# Mutating a minibinder against a HIT domain-containing protein

Target, a HIT domain-containing protein: MSEIFSKKRRDRRYTMREKCVFCRIVKGIEPSWTVYEDDLVKAFFDINPVSEGHTLIVPKKHYETIYTIPEKELKRIIVVAKKIAEIYKKALQVNAVNILHASGKEAQQSVFHFHIHLVPRRENDGLNLWYEQKQTTKTELDKTLQKIKPFIEKWKTGAC

Starting binder, 67 residues: DDDDIIDDMAKFPDSPYYYSFQYFARAFRRTRRRLRTASPEMREQLREFLRYYRREMRFYYRLHLQQ

In silico complex, binder last:
């Protein structure tokens, strides 16, 4: 069909939002198993689940990380996560959930559209989502805290 | 083939399409594996998903090549 050929079309259909899989799900261009939707967020099943009910919750606007998402969307996402988790307790007969998030390449963020994972957990489900722990000392903790304190104080006083 | 595309894309983790590609590529491989042992009732549904995931992963691969 000649109208399908793109040689005469402008290349506007490949904007960053049209290229991001989660943006396409939000717009309804990609099918999804939608759990919840409102004016700010959409929740849908991960097609690569680690457990039954593994759910992604995303802002409708494209923000890549915790460093760029506005507070309003971030607050809505966590509230929606709470409500869905409470629903899953009854609907999936589970008593535990992990809420997971990764922002940035070094945290192995999977899709660069902000999202949290809601992962229902079951007894003996074989999942280990906790990292190997490391030894520390009072001296190391004090040093780290001293690096952070000036910035926390600045934020708490509104000084910048 | 599909595996060649997946192996090639793995070389480019800094591509802006890498993660959208991998999202469908993982689903594609899992669906293909399930198809090998599927009942007749499930086979056509799994084939439909396989075609969808293949199309989407190839779409992102094509975008990667065009940049």
């Amino acid at each position: 069909m000649s109208e399908i050929f793109s040689k005469k079309r402008r290349d506007r259909r490949y904007t960053m939002r049209e290229k991001c899989v989660f943006c396409r799900i939000v717009k309804g261009i990609e099918p999804s198993w939608t759990v919840y939707e409102d004016d700010l967020v959409k929740a849908f099943f991960d097609i690569n689940p680690v457990s039954e009910g593994h759910t992604l919750i995303v802002p409708k606007k494209h923000y890549e990380t915790i460093y760029t998402i506005p507070e309003k969307e971030l607050k809505r996402i966590i509230v929606v996560a709470k409500k869905i988790a409470e629903i899953y307790k009854k609907a999936l007969q589970v008593n535990a959930v992990n809420i997971l998030h990764a922002s940035g390449k070094e945290a192995q963020q999977s899709v660069f559209h902000f999202h949290i994972h809601l992962v229902p957990r079951r007894e003996n489900d074989g999942l280990n989502l906790w990292y190997e722990q490391k030894q520390t000392t009072k001296t190391e903790l004090d040093k780290t805290l001293q690096k952070i304190k000036p910035f926390i104080e600045k934020w708490k006083t509104g000084a910048c | 083939d599909d595996d060649d595309i997946i192996d090639d894309m793995a070389k480019f983790p800094d591509s802006p399409y890498y993660y959208s590609f991998q999202y469908f590529a993982r689903a594609f491989r899992r669906t293909r594996r399930r198809l090998r042992t599927a009942s007749p009732e499930m086979r056509e549904q799994l084939r439909e998903f396989l075609r969808y995931y293949r199309r989407e992963m190839r779409f992102y691969y094509r975008l990667h090549l065009q940049q």

The binder's second and third helices face a site made of target loops and a helical stretch. There the target offers nonpolar side chains (V21, F22, W33, I47, F112), positive K19 and R24, negative E30 and D46, and polar N48.

All structures and outcomes here are computed, with nothing measured in a lab. Each variant mutates the binder and is compared with the parent sequence, meaning the best design so far.

## 1. What do D14W, A27H and Y52S do?

Result: The variant comes out behind in the prediction and is dropped. In the parent sequence, binder A27 sits against target I47, and binder Y52 hydrogen-bonds to target E30. Histidine may crowd the former spot, but the variant has no reliable placement to confirm this.

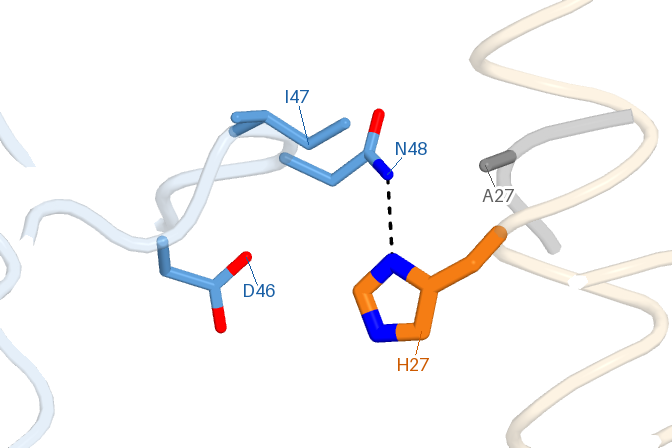
A27H beside target D46, I47 and N48, with the old side chain gray, the new one orange and target residues blue. Here and below, any dashes link polar atoms that lie close in one sampled model; the text counts only contacts that most of the models share.

## 2. How do A27W, R30L and Y52R fare?

Result: They are expected to hurt, so the parent sequence stays. Leucine cannot reproduce binder R30's side-chain hydrogen bonds to target N48 and the I47 backbone, and tryptophan may be too bulky at binder position 27. The new contacts are uncertain.

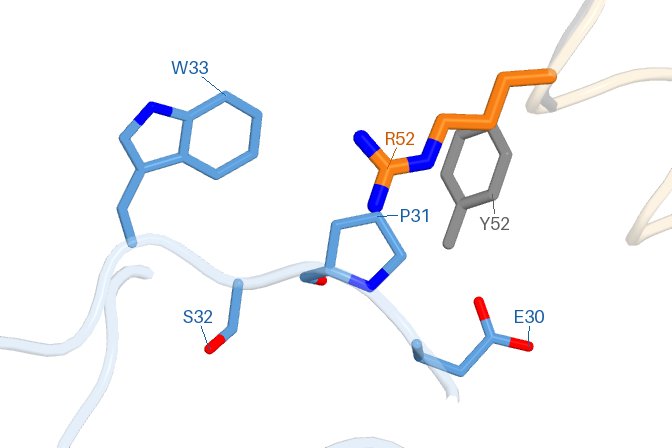
Y52R overlaid on the parent's pose, near target E30, P31 and W33.

## 3. What happens with S20T, F59R and L63R?

Result: This set is computed to be unfavorable and is discarded. Binder S20 hydrogen-bonds to the backbone of target V21, while binder F59 rests on target Y14. Threonine's extra methyl might not fit, though without a dependable pose no single mutation can be blamed.

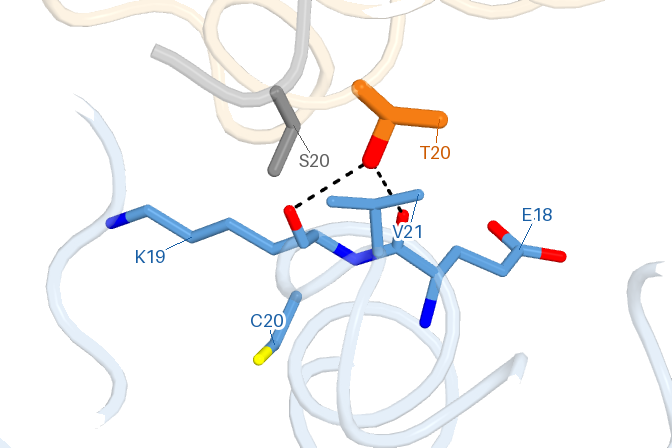
S20T beside target K19, C20 and V21.

## 4. What about Y23R, E56Q and L63I?

Result: The variant falls behind in the prediction and is not kept. Binder Y23 ordinarily lies against target V21, F22 and I47, a greasy surface that probably suits arginine poorly. Glutamine also cannot make binder E56's salt bridge with target R24. Where the variant sits is unclear.

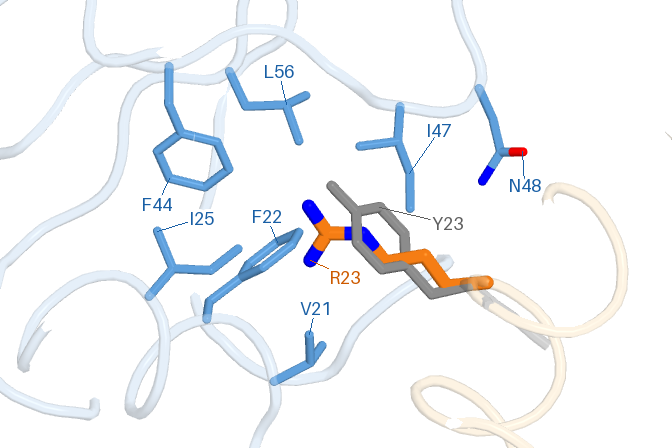
Y23R overlaid on the parent's pose, among target V21, F22, I47 and N48.

## 5. How do Y19L, Y23F and Y60F compare?

Result: They are computed to be unfavorable, and the tyrosines stay. Binder Y19 covers target S110, V111 and F112, and binder Y60 hydrogen-bonds to target R24 and the K19 backbone. Each mutation removes a hydroxyl, possibly costing polar contacts, but no trustworthy arrangement emerges.

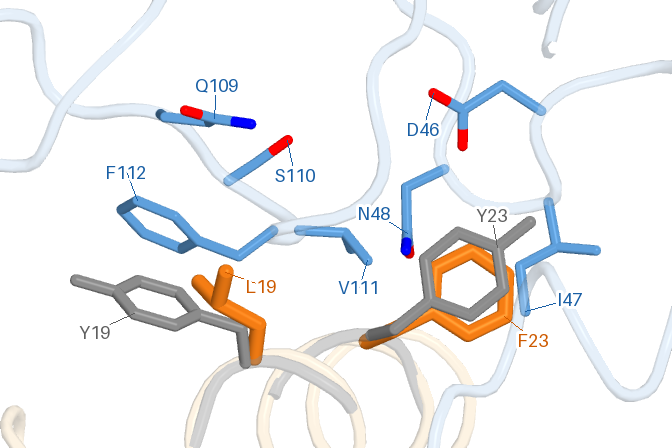
Y23F and Y19L overlaid on the parent's pose, near target D46, I47, V111 and F112.

## 6. What follows from F49W, Y52P and Y53H?

Result: The combination is expected to hurt and is set aside. In the parent sequence, binder F49 and Y52 meet target W33 and P31, respectively. The new contacts are unresolved, but proline may distort the binder's third helix.

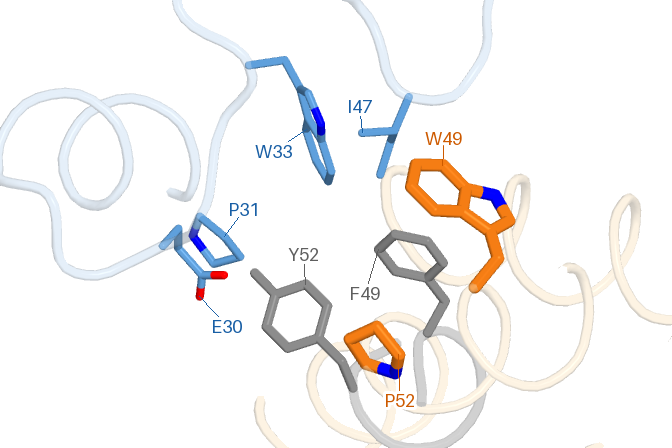
F49W and Y52P near target E30, P31, W33 and I47.

## 7. What does Y17E do alone?

Result: It comes out ahead in the prediction and enters the parent sequence. Binder Y17 hydrogen-bonds to target K19 and leans on it. Glutamate keeps the packing and forms a salt bridge, so complementary charge is a plausible reason. Meanwhile, target R24 gains contact with binder F59 and loses its salt bridge to binder E56.

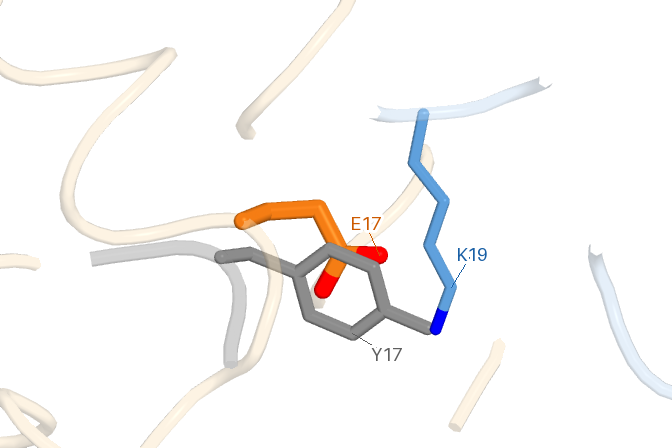
Y17E beside target K19.

## 8. How do D14K, R30K and L63I perform?

Result: Together they are computed to be favorable, and all carry forward. Binder K14 gives up aspartate's salt bridge to target K105. Binder K30 still hydrogen-bonds to target N48 but no longer to I47, and binder I63 stays on target Y14.

Elsewhere, binder P16 and Y60 settle against target M16 and R24, respectively, while target K19 loses its salt bridge with binder E17 and its backbone bond to Y60. The new packing may outweigh these losses.

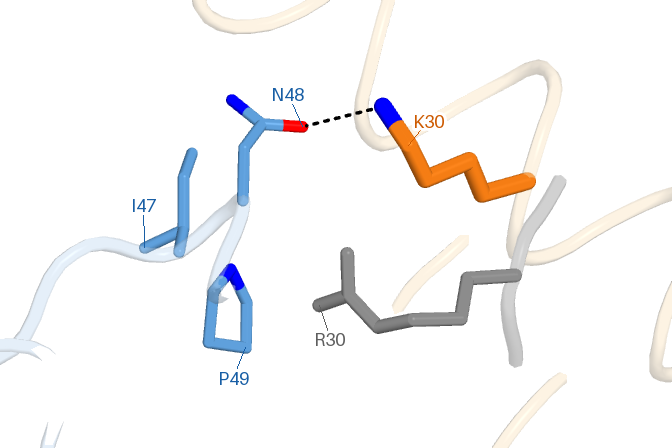
R30K near target I47, N48 and P49.

## 9. What is the effect of S20D?

Result: It is expected to hurt greatly, so serine stays. Binder S20 nestles against target V21 and hydrogen-bonds to the backbone of K19 and V21. With aspartate, the binder cannot be placed reliably. A tight space suited to a small hydroxyl would fit both this result and the earlier S20T variant.

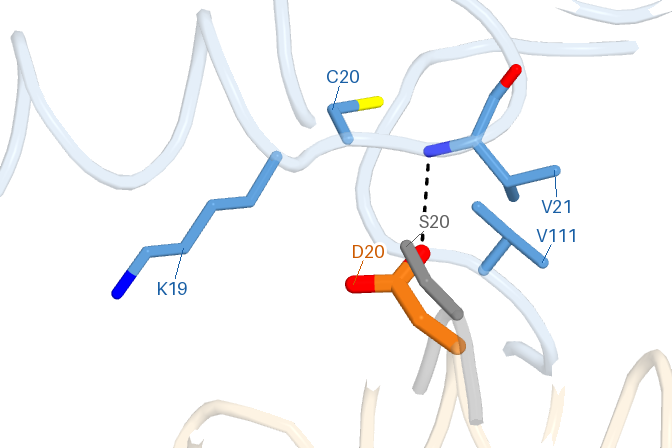
S20D among target K19, C20, V21 and V111.

## 10. How does Y53H fare by itself?

Result: It comes out far behind in the prediction and is dropped. Binder Y53 only grazes target I47, and the histidine variant has no settled pose. The contacts do not explain so large an effect.

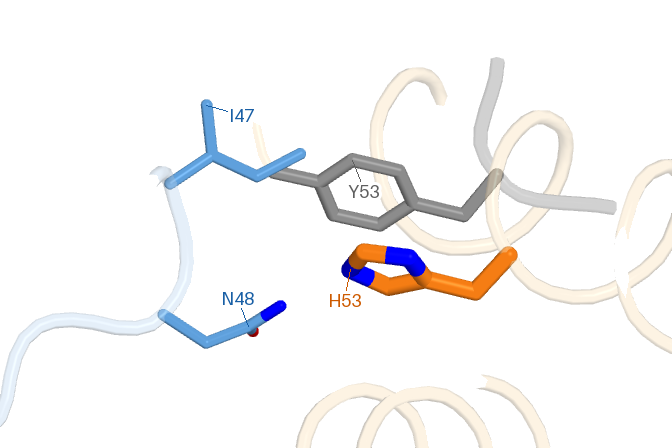
Y53H near target I47 and N48.

## 11. What do D1Y, E56D and I63Y bring?

Result: They are computed to be strongly unfavorable, leaving the parent sequence in place. Binder D1 has no lasting target contact, while E56 lies against target E30 and I63 against target Y14. Shortening the acid or enlarging position 63 might disturb the fit, but the new geometry is uncertain.

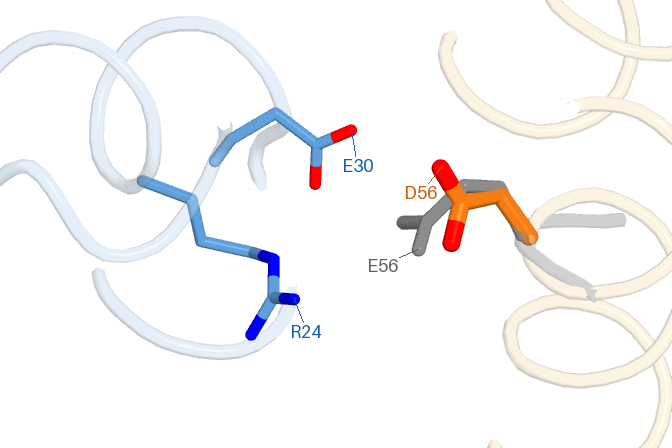
E56D overlaid on the parent's pose, near target R24 and E30.

## 12. What changes with K30E, R58Q and H64R?

Result: These mutations are expected to help, and all are kept. Binder position 30 loses its hydrogen bond to target N48, and positions 58 and 64 make no consistent target contact before or after. The gain is unexplained by contacts, though that hydrogen bond appears dispensable.

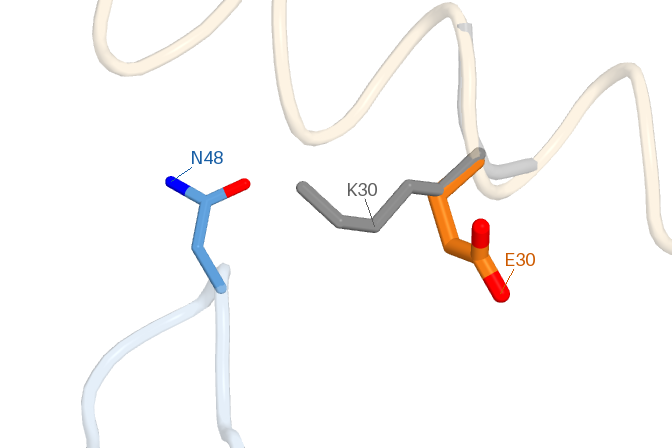
K30E near target N48.

## 13. How do Y19F, F24E, Y52K and Y53R act together?

Result: The variant comes out ahead in the prediction and becomes the parent sequence. Binder F19 keeps target F112 but leaves S110. Binder E24 gives up packing on target V21, E30 and I47 and sits near E30's like charge. Binder K52 loses tyrosine's contacts with target E30 and P31.

In exchange, binder R53 forms a salt bridge with target E30 and lies against I47. Binder Y23 gains packing and a hydrogen bond with target D46, and binder F49 reaches target I47. These gains may outweigh the losses, but no mutation is tested separately.

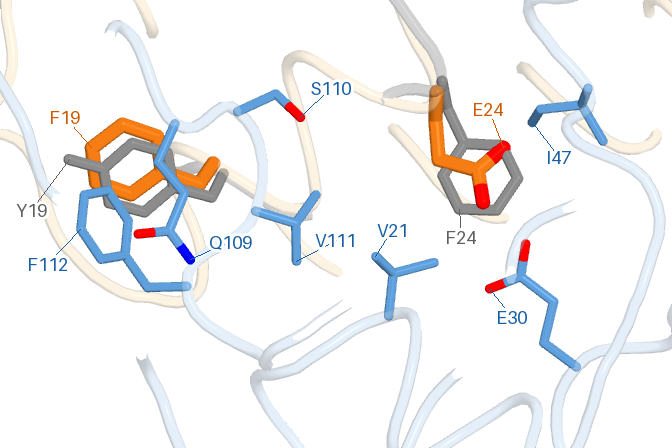
Y19F and F24E near target V21, E30, I47, S110 and F112.

## 14. What does E17R do?

Result: It is computed to be highly unfavorable, so glutamate remains. Binder E17 now only brushes target K19, and arginine's contacts cannot be established. Repulsion from that lysine is a reasonable inference, consistent with glutamate's earlier advantage over tyrosine.

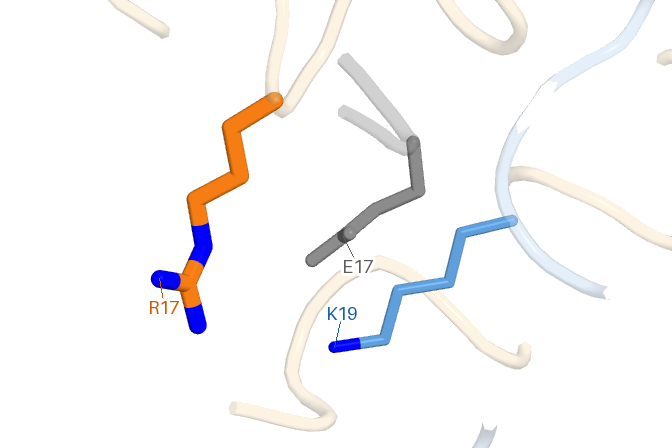
E17R overlaid on the parent's pose, beside target K19.

## 15. What comes of P16L, F19M and Y23F?

Result: The variant lands far behind in the prediction and is discarded. Binder P16 touches target M16 and K19, and binder F19 touches target F112. Phenylalanine lacks the hydroxyl that probably links binder Y23 to target D46 and the I47 backbone. With the pose in doubt, any of these mutations could contribute.

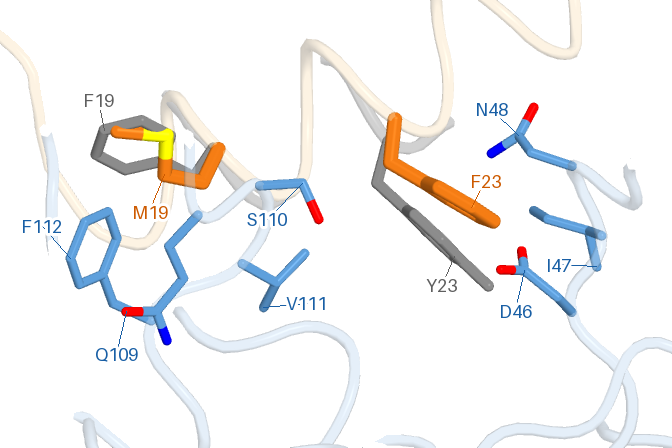
Y23F and F19M overlaid on the parent's pose, near target D46, I47, V111 and F112.

## 16. How does Y23T compare?

Result: It is expected to hurt severely, and tyrosine stays. Besides making hydrogen bonds, binder Y23 fits against target V21, F22, D46, I47 and V111. The variant yields no convincing complex, probably because threonine is too short to span that surface.

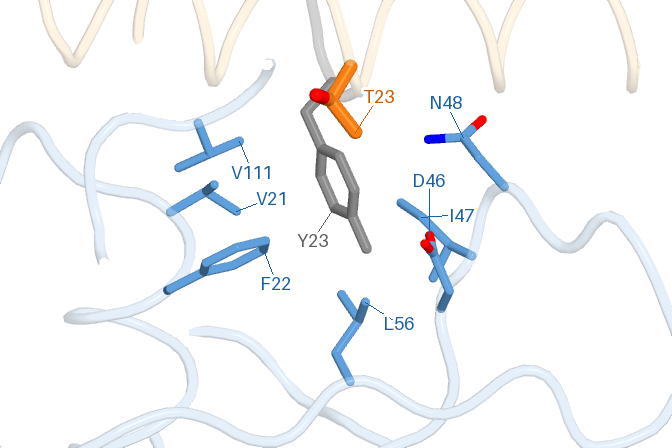
Y23T overlaid on the parent's pose, among target V21, F22, D46, I47 and V111.

## What does this target want from a binder?

The overall best is variant 13, which has a confidently modelled interface and comes out far ahead of the start in the prediction. It carries D14K, Y17E, Y19F, F24E, R30E, Y52K, Y53R, R58Q, L63I and H64R.

Final binder: DDDDIIDDMAKFPKSPEYFSFQYEARAFRETRRRLRTASPEMREQLREFLRKRRREMQFYYRIRLQQ

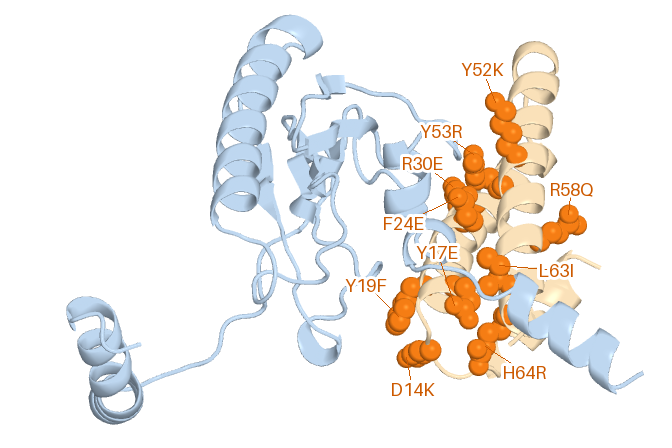
The whole final complex, with the target pale blue, the binder pale orange and side chains that differ from the start as orange spheres.

On the binder's second helix, the predictions favor tyrosine at 23, whose ring and hydroxyl suit the nonpolar patch beside target D46. They also favor a small serine at 20 against the target backbone and an acid at 17 near target K19. Single mutations support these preferences, whereas the case for binder P16, an aromatic ring at 19 and a small residue at 27 rests on combined changes.

On the third helix, the favored design places binder F49 on target W33 and I47, and a long positive side chain at 53 by target E30. Binder E56, F59 and Y60 gather around target R24, with E56's salt bridge restored, and binder I63 and Q66 meet target Y14.

The predictions most clearly disfavor binder R17, D20, T23 and H53. More tentatively, they argue against bulk at 27, proline at 52 and removing the hydroxyl at 23.